Q: The target is a bacterial glutaredoxin domain-containing protein.

Target sequence: MAETAILYRMVLPDHTCPFGVRAKAMLESAGFDVDDRILRTRDEVEALEQQLGVETTPQIFIDGERIGGSDALERYLASVG

Starting minibinder: NYTEELFAGLSEEEQERYYQVLLELVKNDPDPDLDKVEHELYDIFQEEYGLSEYKAFAAALRAVEIYRARQ

A: All structures and binding outcomes here are predictions from modeled complexes, not measurements.

Q: What happens when the binder takes E53Q and L61W, both in helix 4?

A: Predicted affinity falls sharply, so the starting design remains the parent sequence. The binder's Glu53 hydrogen-bonds to target His15, and its Leu61 rests against target Arg22. The variant cannot be placed reliably on the target. Tryptophan may be too bulky here, but either mutation could be responsible.

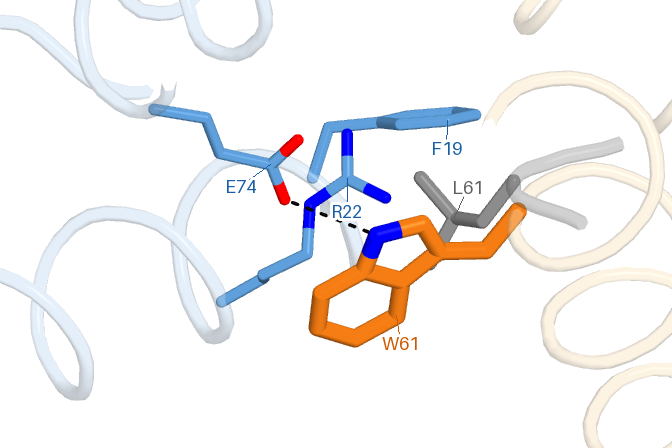
L61W is shown near target Phe19, Arg22 and Glu74, with the old side chain gray, the new one orange and target residues blue. These views use one predicted model apiece and draw its polar contacts as dashes; the text goes by what most predictions agree on, which may be fewer bonds.

Q: What about Y42F, in helix 3?

A: The calculation has no real preference, and Tyr42 stays. Either ring lies against target Pro18 and Phe19, which suggests that the hydroxyl adds little.

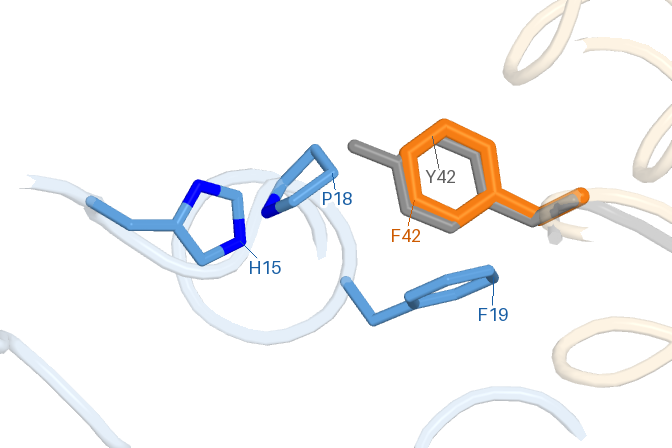
Y42F is shown with target His15, Pro18 and Phe19.

Q: How does D35N, in the same helix, fare?

A: It is expected to be a stronger binder and becomes the parent sequence. Binder Asp35 touches target Gly69 and Asp71 and hydrogen-bonds to the backbone of Ser70 and Asp71, bringing two negative charges close. Neutral Asn35 still touches Asp71 but bonds to target Thr56. Relief of repulsion may outweigh the lost backbone bonds and the lost packing of binder Leu34 and Lys36.

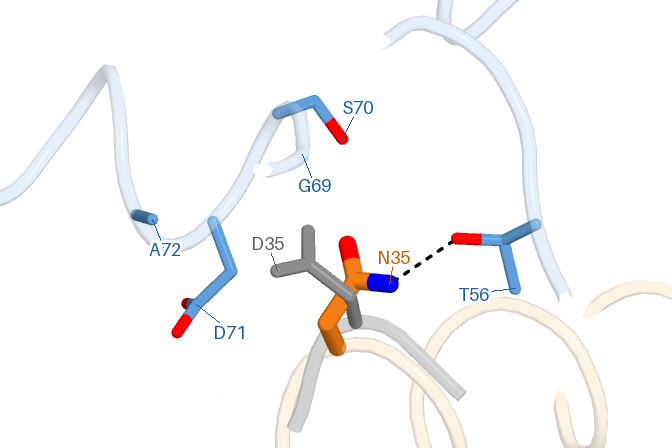
D35N is shown with target Thr56, Gly69, Ser70, Asp71 and Ala72.

Q: And F57H, in helix 4?

A: Predicted affinity is essentially unchanged, so the binder keeps Phe57. Histidine meets the same target residues, Pro18, Phe19 and Arg22, so a smaller, more polar ring seems to serve about equally well.

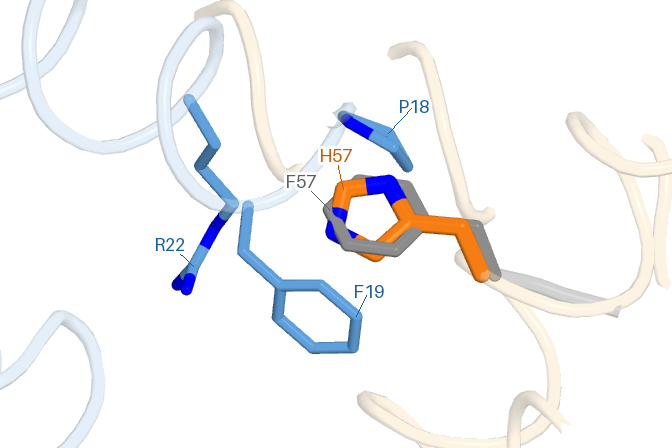
F57H is shown with target Pro18, Phe19 and Arg22.

Q: What comes of combining Q15K, E38G and H39Q?

A: This step is strongly disfavored by the calculation and is dropped. In the parent sequence, Glu38 and His39 both contact target Phe19, and His39 also touches target Thr56 and hydrogen-bonds to the Thr57 backbone. Binder Gln15, in helix 2, has no consistent target partner. The variant has no dependable docked position, perhaps because it loses the histidine ring while glycine removes a side chain and loosens helix 3.

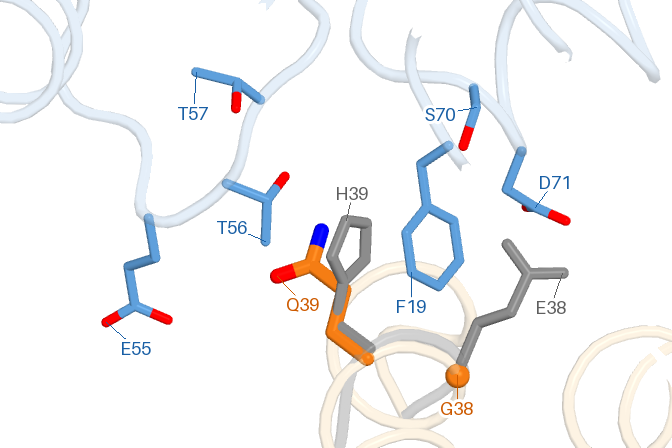
H39Q and E38G are overlaid on the parent sequence's pose, with target Phe19, Thr56 and Thr57.

Q: What do L34K, N35D and Y54R do together?

A: Predicted affinity rises, and all three enter the parent sequence. Binder Leu34 only grazes target Asp71, whereas Lys34 lies against it and forms a salt bridge with target Glu74, though it also nears the target's positive Arg22. Restored Asp35 regains its bonds to the backbone of target Ser70 and Asp71, and binder Lys36 again packs against target Glu55. Neither Tyr54 nor Arg54, in binder helix 4, holds a steady contact.

Lysine plausibly suits this acidic patch and makes the neighboring aspartate easier to accommodate, but no mutation is isolated here.

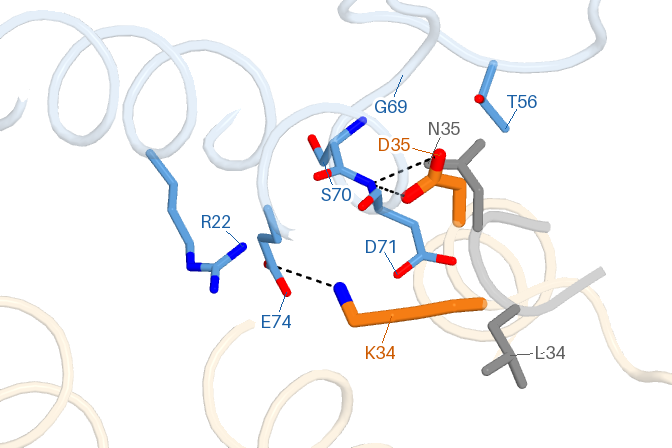
N35D and L34K are shown with target Arg22, Ser70, Asp71 and Glu74.

Q: How does Y42F do in this background?

A: Again predicted affinity holds level, and tyrosine is retained. Both rings cover target Pro18 and Phe19, so the hydroxyl still looks dispensable.

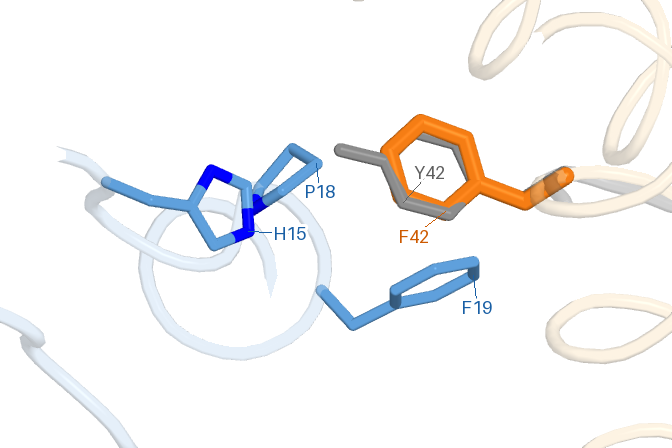
Y42F is shown beside target His15, Pro18 and Phe19.

Q: What about F57H paired with V64A?

A: The pair is favored by the calculation and is carried forward. Binder His57 keeps the contacts with target Pro18, Phe19 and Arg22, while position 64, also in helix 4, has no lasting target contact as valine or alanine. Elsewhere, binder Tyr2 gains target Ala25, and binder Lys34 is no longer close to target Arg22.

Since F57H alone is neutral in an earlier background, V64A or the combination may subtly adjust the fit. The contacts at the mutated positions do not explain the gain.

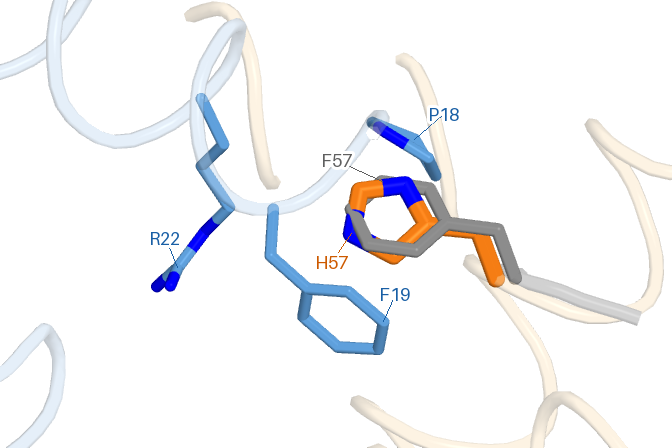
F57H is shown beside target Pro18, Phe19 and Arg22.

Q: What is the result of E38L with R68H?

A: The variant is expected to be a much weaker binder and is set aside. Leu38 touches target Phe19 as glutamate does. In helix 4, binder Arg68 forms a salt bridge with target Asp71, despite lying near target Arg75. His68 touches both but replaces that bridge with a hydrogen bond. The bridge from binder Lys34 to target Glu74 also disappears, so weaker charge pairing is a plausible cause.

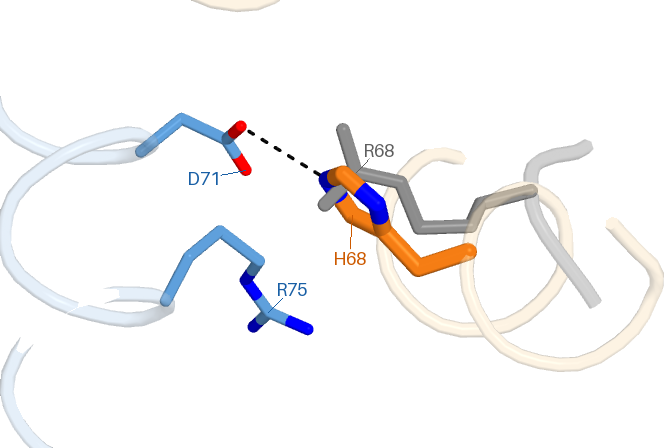
R68H is shown with target Asp71 and Arg75.

Q: And K34M, K36Q and E53D?

A: Predicted affinity drops steeply, and none is kept. Met34 lacks lysine's salt bridge to target Glu74 and only brushes Asp71. Gln36 trades a salt bridge with target Glu55 for a hydrogen bond. The shorter Asp53 loses the hydrogen bond to target His15, scarcely reaching it or Pro18. Removing two positive charges that face acidic residues probably hurts, though each mutation's share is unknown.

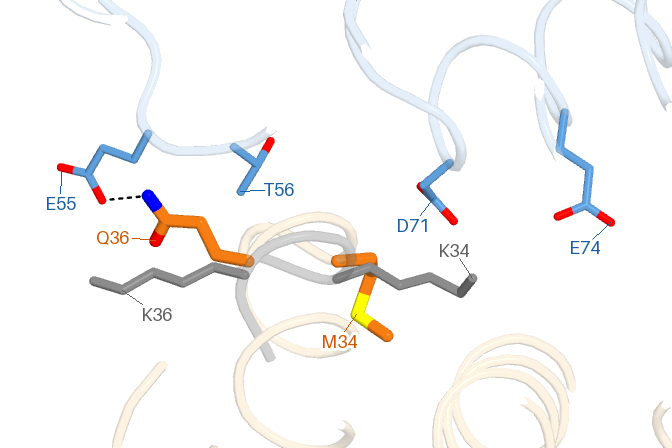
K36Q and K34M are shown with target Glu55, Thr56, Asp71 and Glu74.

Q: How does the step with D35E, H39M and L61Y turn out?

A: The calculation heavily disfavors it, and the parent sequence stands. No reliable complex emerges, so only the old contacts offer clues. Glutamate may be too long for Asp35's bonds to the backbone of target Ser70 and Asp71. Methionine is unlikely to reproduce His39's bond to target Thr57, and tyrosine may crowd target Arg22 where Leu61 fits.

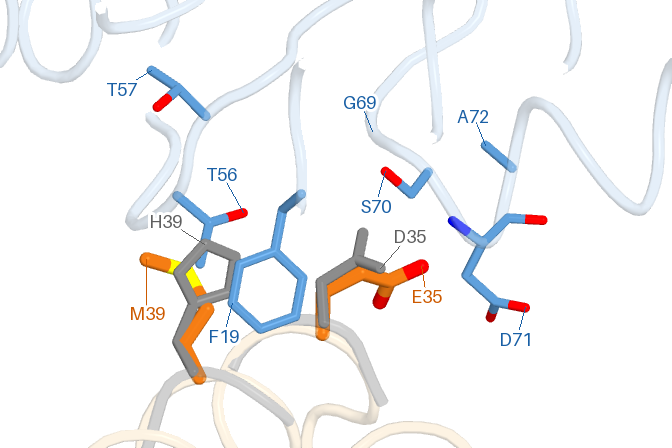
H39M and D35E are overlaid on the parent sequence's pose, with target Phe19, Thr57, Ser70 and Asp71.

Q: What does D35T do alone?

A: It gives a large fall in predicted affinity, so Asp35 stays. Aspartate touches target Thr56 and Asp71 and bonds to the backbone of Ser70 and Asp71; with threonine, the binder's placement is uncertain. Lost charge alone is an unlikely explanation, since neutral asparagine is favored earlier. Threonine's branched shape may lack the reach and hydrogen-bonding geometry of the other two.

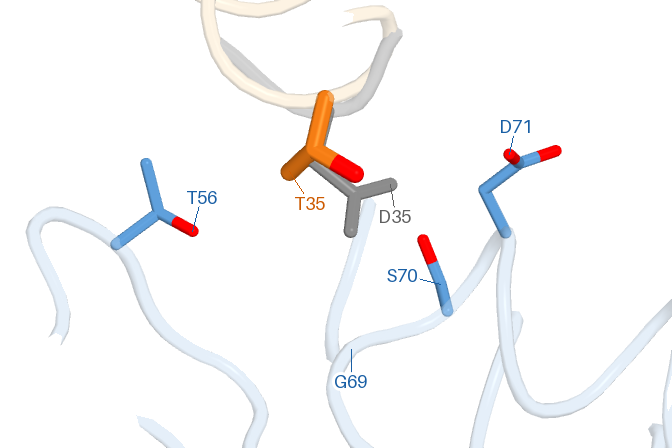
D35T is shown with target Thr56, Gly69, Ser70 and Asp71.

Q: What about E38S plus Y42H?

A: A far weaker binder is expected, and both are discarded. Ser38 still touches target Phe19, and His42 still meets target Pro18 and Phe19, but these smaller side chains may cover that nonpolar surface less well. Binder Leu61 gains contact with Phe19, while binder Glu53 loses its bond to target His15 and binder Glu65 approaches the like-charged target Glu74.

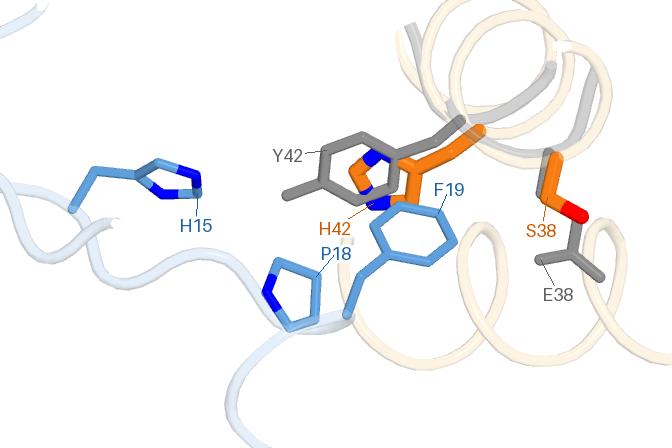
Y42H and E38S are shown with target His15, Pro18 and Phe19.

Q: How does H39F fare by itself?

A: It is strongly disfavored by the calculation, leaving His39 in place. Histidine sits against target Phe19 and Thr56 while bonding to the Thr57 backbone. Phenylalanine offers a ring without hydrogen-bonding atoms, and the variant finds no convincing position. This suggests that the site needs histidine's polar nitrogens, its compact size, or both.

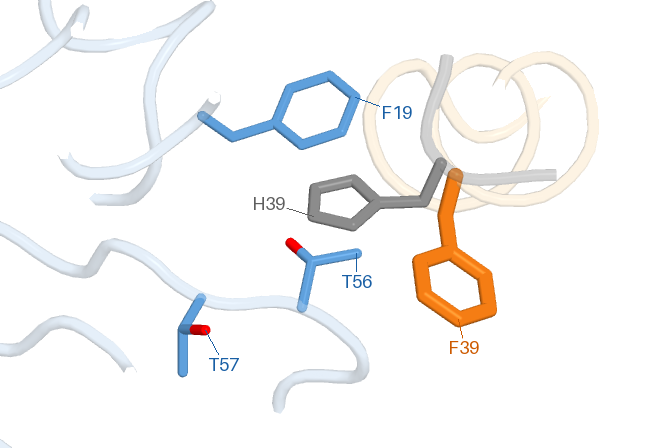
H39F is overlaid on the parent sequence's pose, with target Phe19, Thr56 and Thr57.

Q: And Y2N, E38L and H39W together?

A: Predicted affinity falls a long way, so the parent sequence is unchanged. Binder Tyr2, in helix 1, lies across target Val21, Arg22 and Ala25, which asparagine would probably cover poorly. The other mutations alter two contacts with target Phe19, and bulky tryptophan may disrupt the bond to target Thr57. The modeled arrangement is too uncertain to show new contacts.

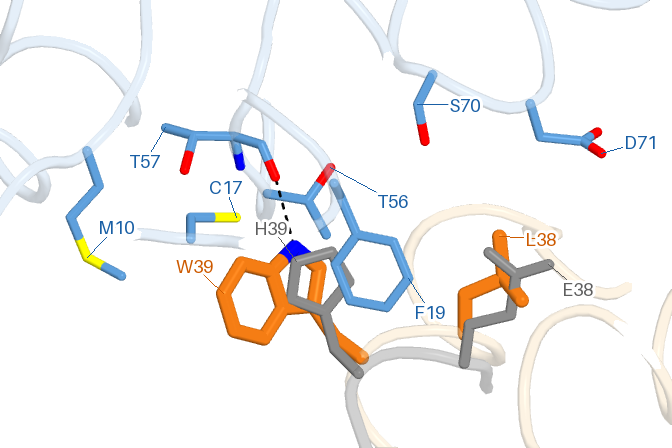
H39W and E38L are shown with target Phe19, Thr56, Thr57 and Ser70.

Q: What happens with H57R?

A: The calculation disfavors it by a wide margin, and His57 remains. Histidine nestles against target Pro18, Phe19 and Arg22, whereas the arginine variant has no well-defined binding position. A long, positive side chain may fit poorly there and repel Arg22.

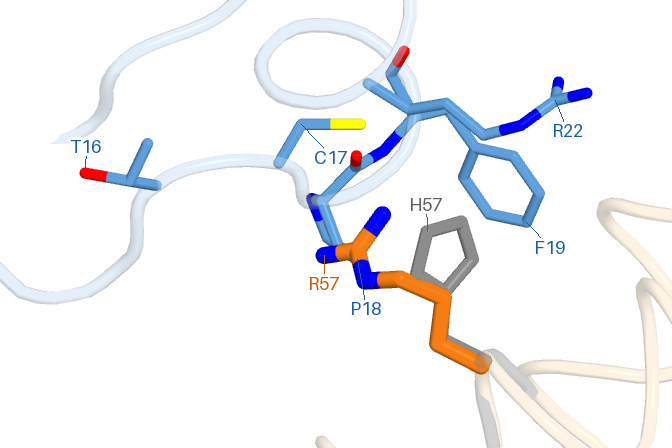
H57R is overlaid on the parent sequence's pose, with target Pro18, Phe19 and Arg22.

Q: And H57W?

A: This variant is expected to bind much more weakly and is not adopted. Trp57 reaches the same target residues as histidine, but binder Tyr2 loses target Ala25, binder Thr3 loses its hydrogen bond to target Arg22, and binder Asp35 loses target Thr56. The larger ring may push other parts of the interface out of position.

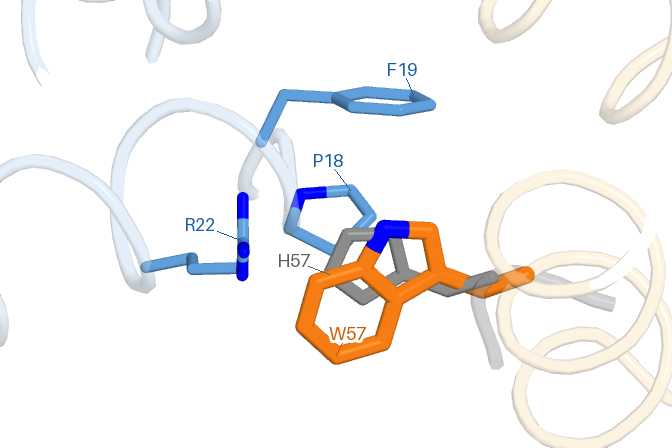
H57W is shown with target Pro18, Phe19 and Arg22.

Q: Which design comes out best overall?

A: The one carrying L34K, Y54R, F57H and V64A, with aspartate restored at position 35. Its interface is confidently modeled, and it is expected to be a far stronger binder than the starting design.

Final sequence: NYTEELFAGLSEEEQERYYQVLLELVKNDPDPDKDKVEHELYDIFQEEYGLSERKAHAAALRAAEIYRARQ

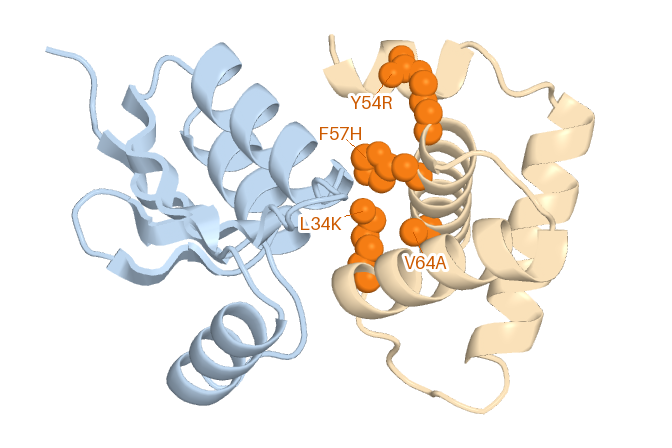
The final complex is shown with the target pale blue, the binder pale orange and side chains that differ from the start as orange spheres.

Q: What does this target want from a binder?

A: The predictions favor moderately sized rings against target Pro18 and Phe19: tyrosine or phenylalanine at binder position 42, and histidine or phenylalanine at 57. They also favor compact polar side chains that hydrogen-bond to the target backbone, namely binder His39 and Asp35. Asparagine is preferred at 35 in the starting background, but is untested alongside Lys34.

Around these, the favored binder sets Lys34, Lys36 and Arg68 against target Glu74, Glu55 and Asp71, respectively. It keeps Glu38 against target Phe19, Glu53 bonded to target His15, and its own Tyr2, Thr3 and Leu61 around target Arg22. Support for these positions is less direct, coming from modeled contacts and combined mutations.

The single-mutation predictions argue most clearly against threonine at 35, phenylalanine at 39, and arginine or tryptophan at 57. Combinations that remove the salt bridges or replace binder Glu38 or Leu61 are also disfavored by the calculation.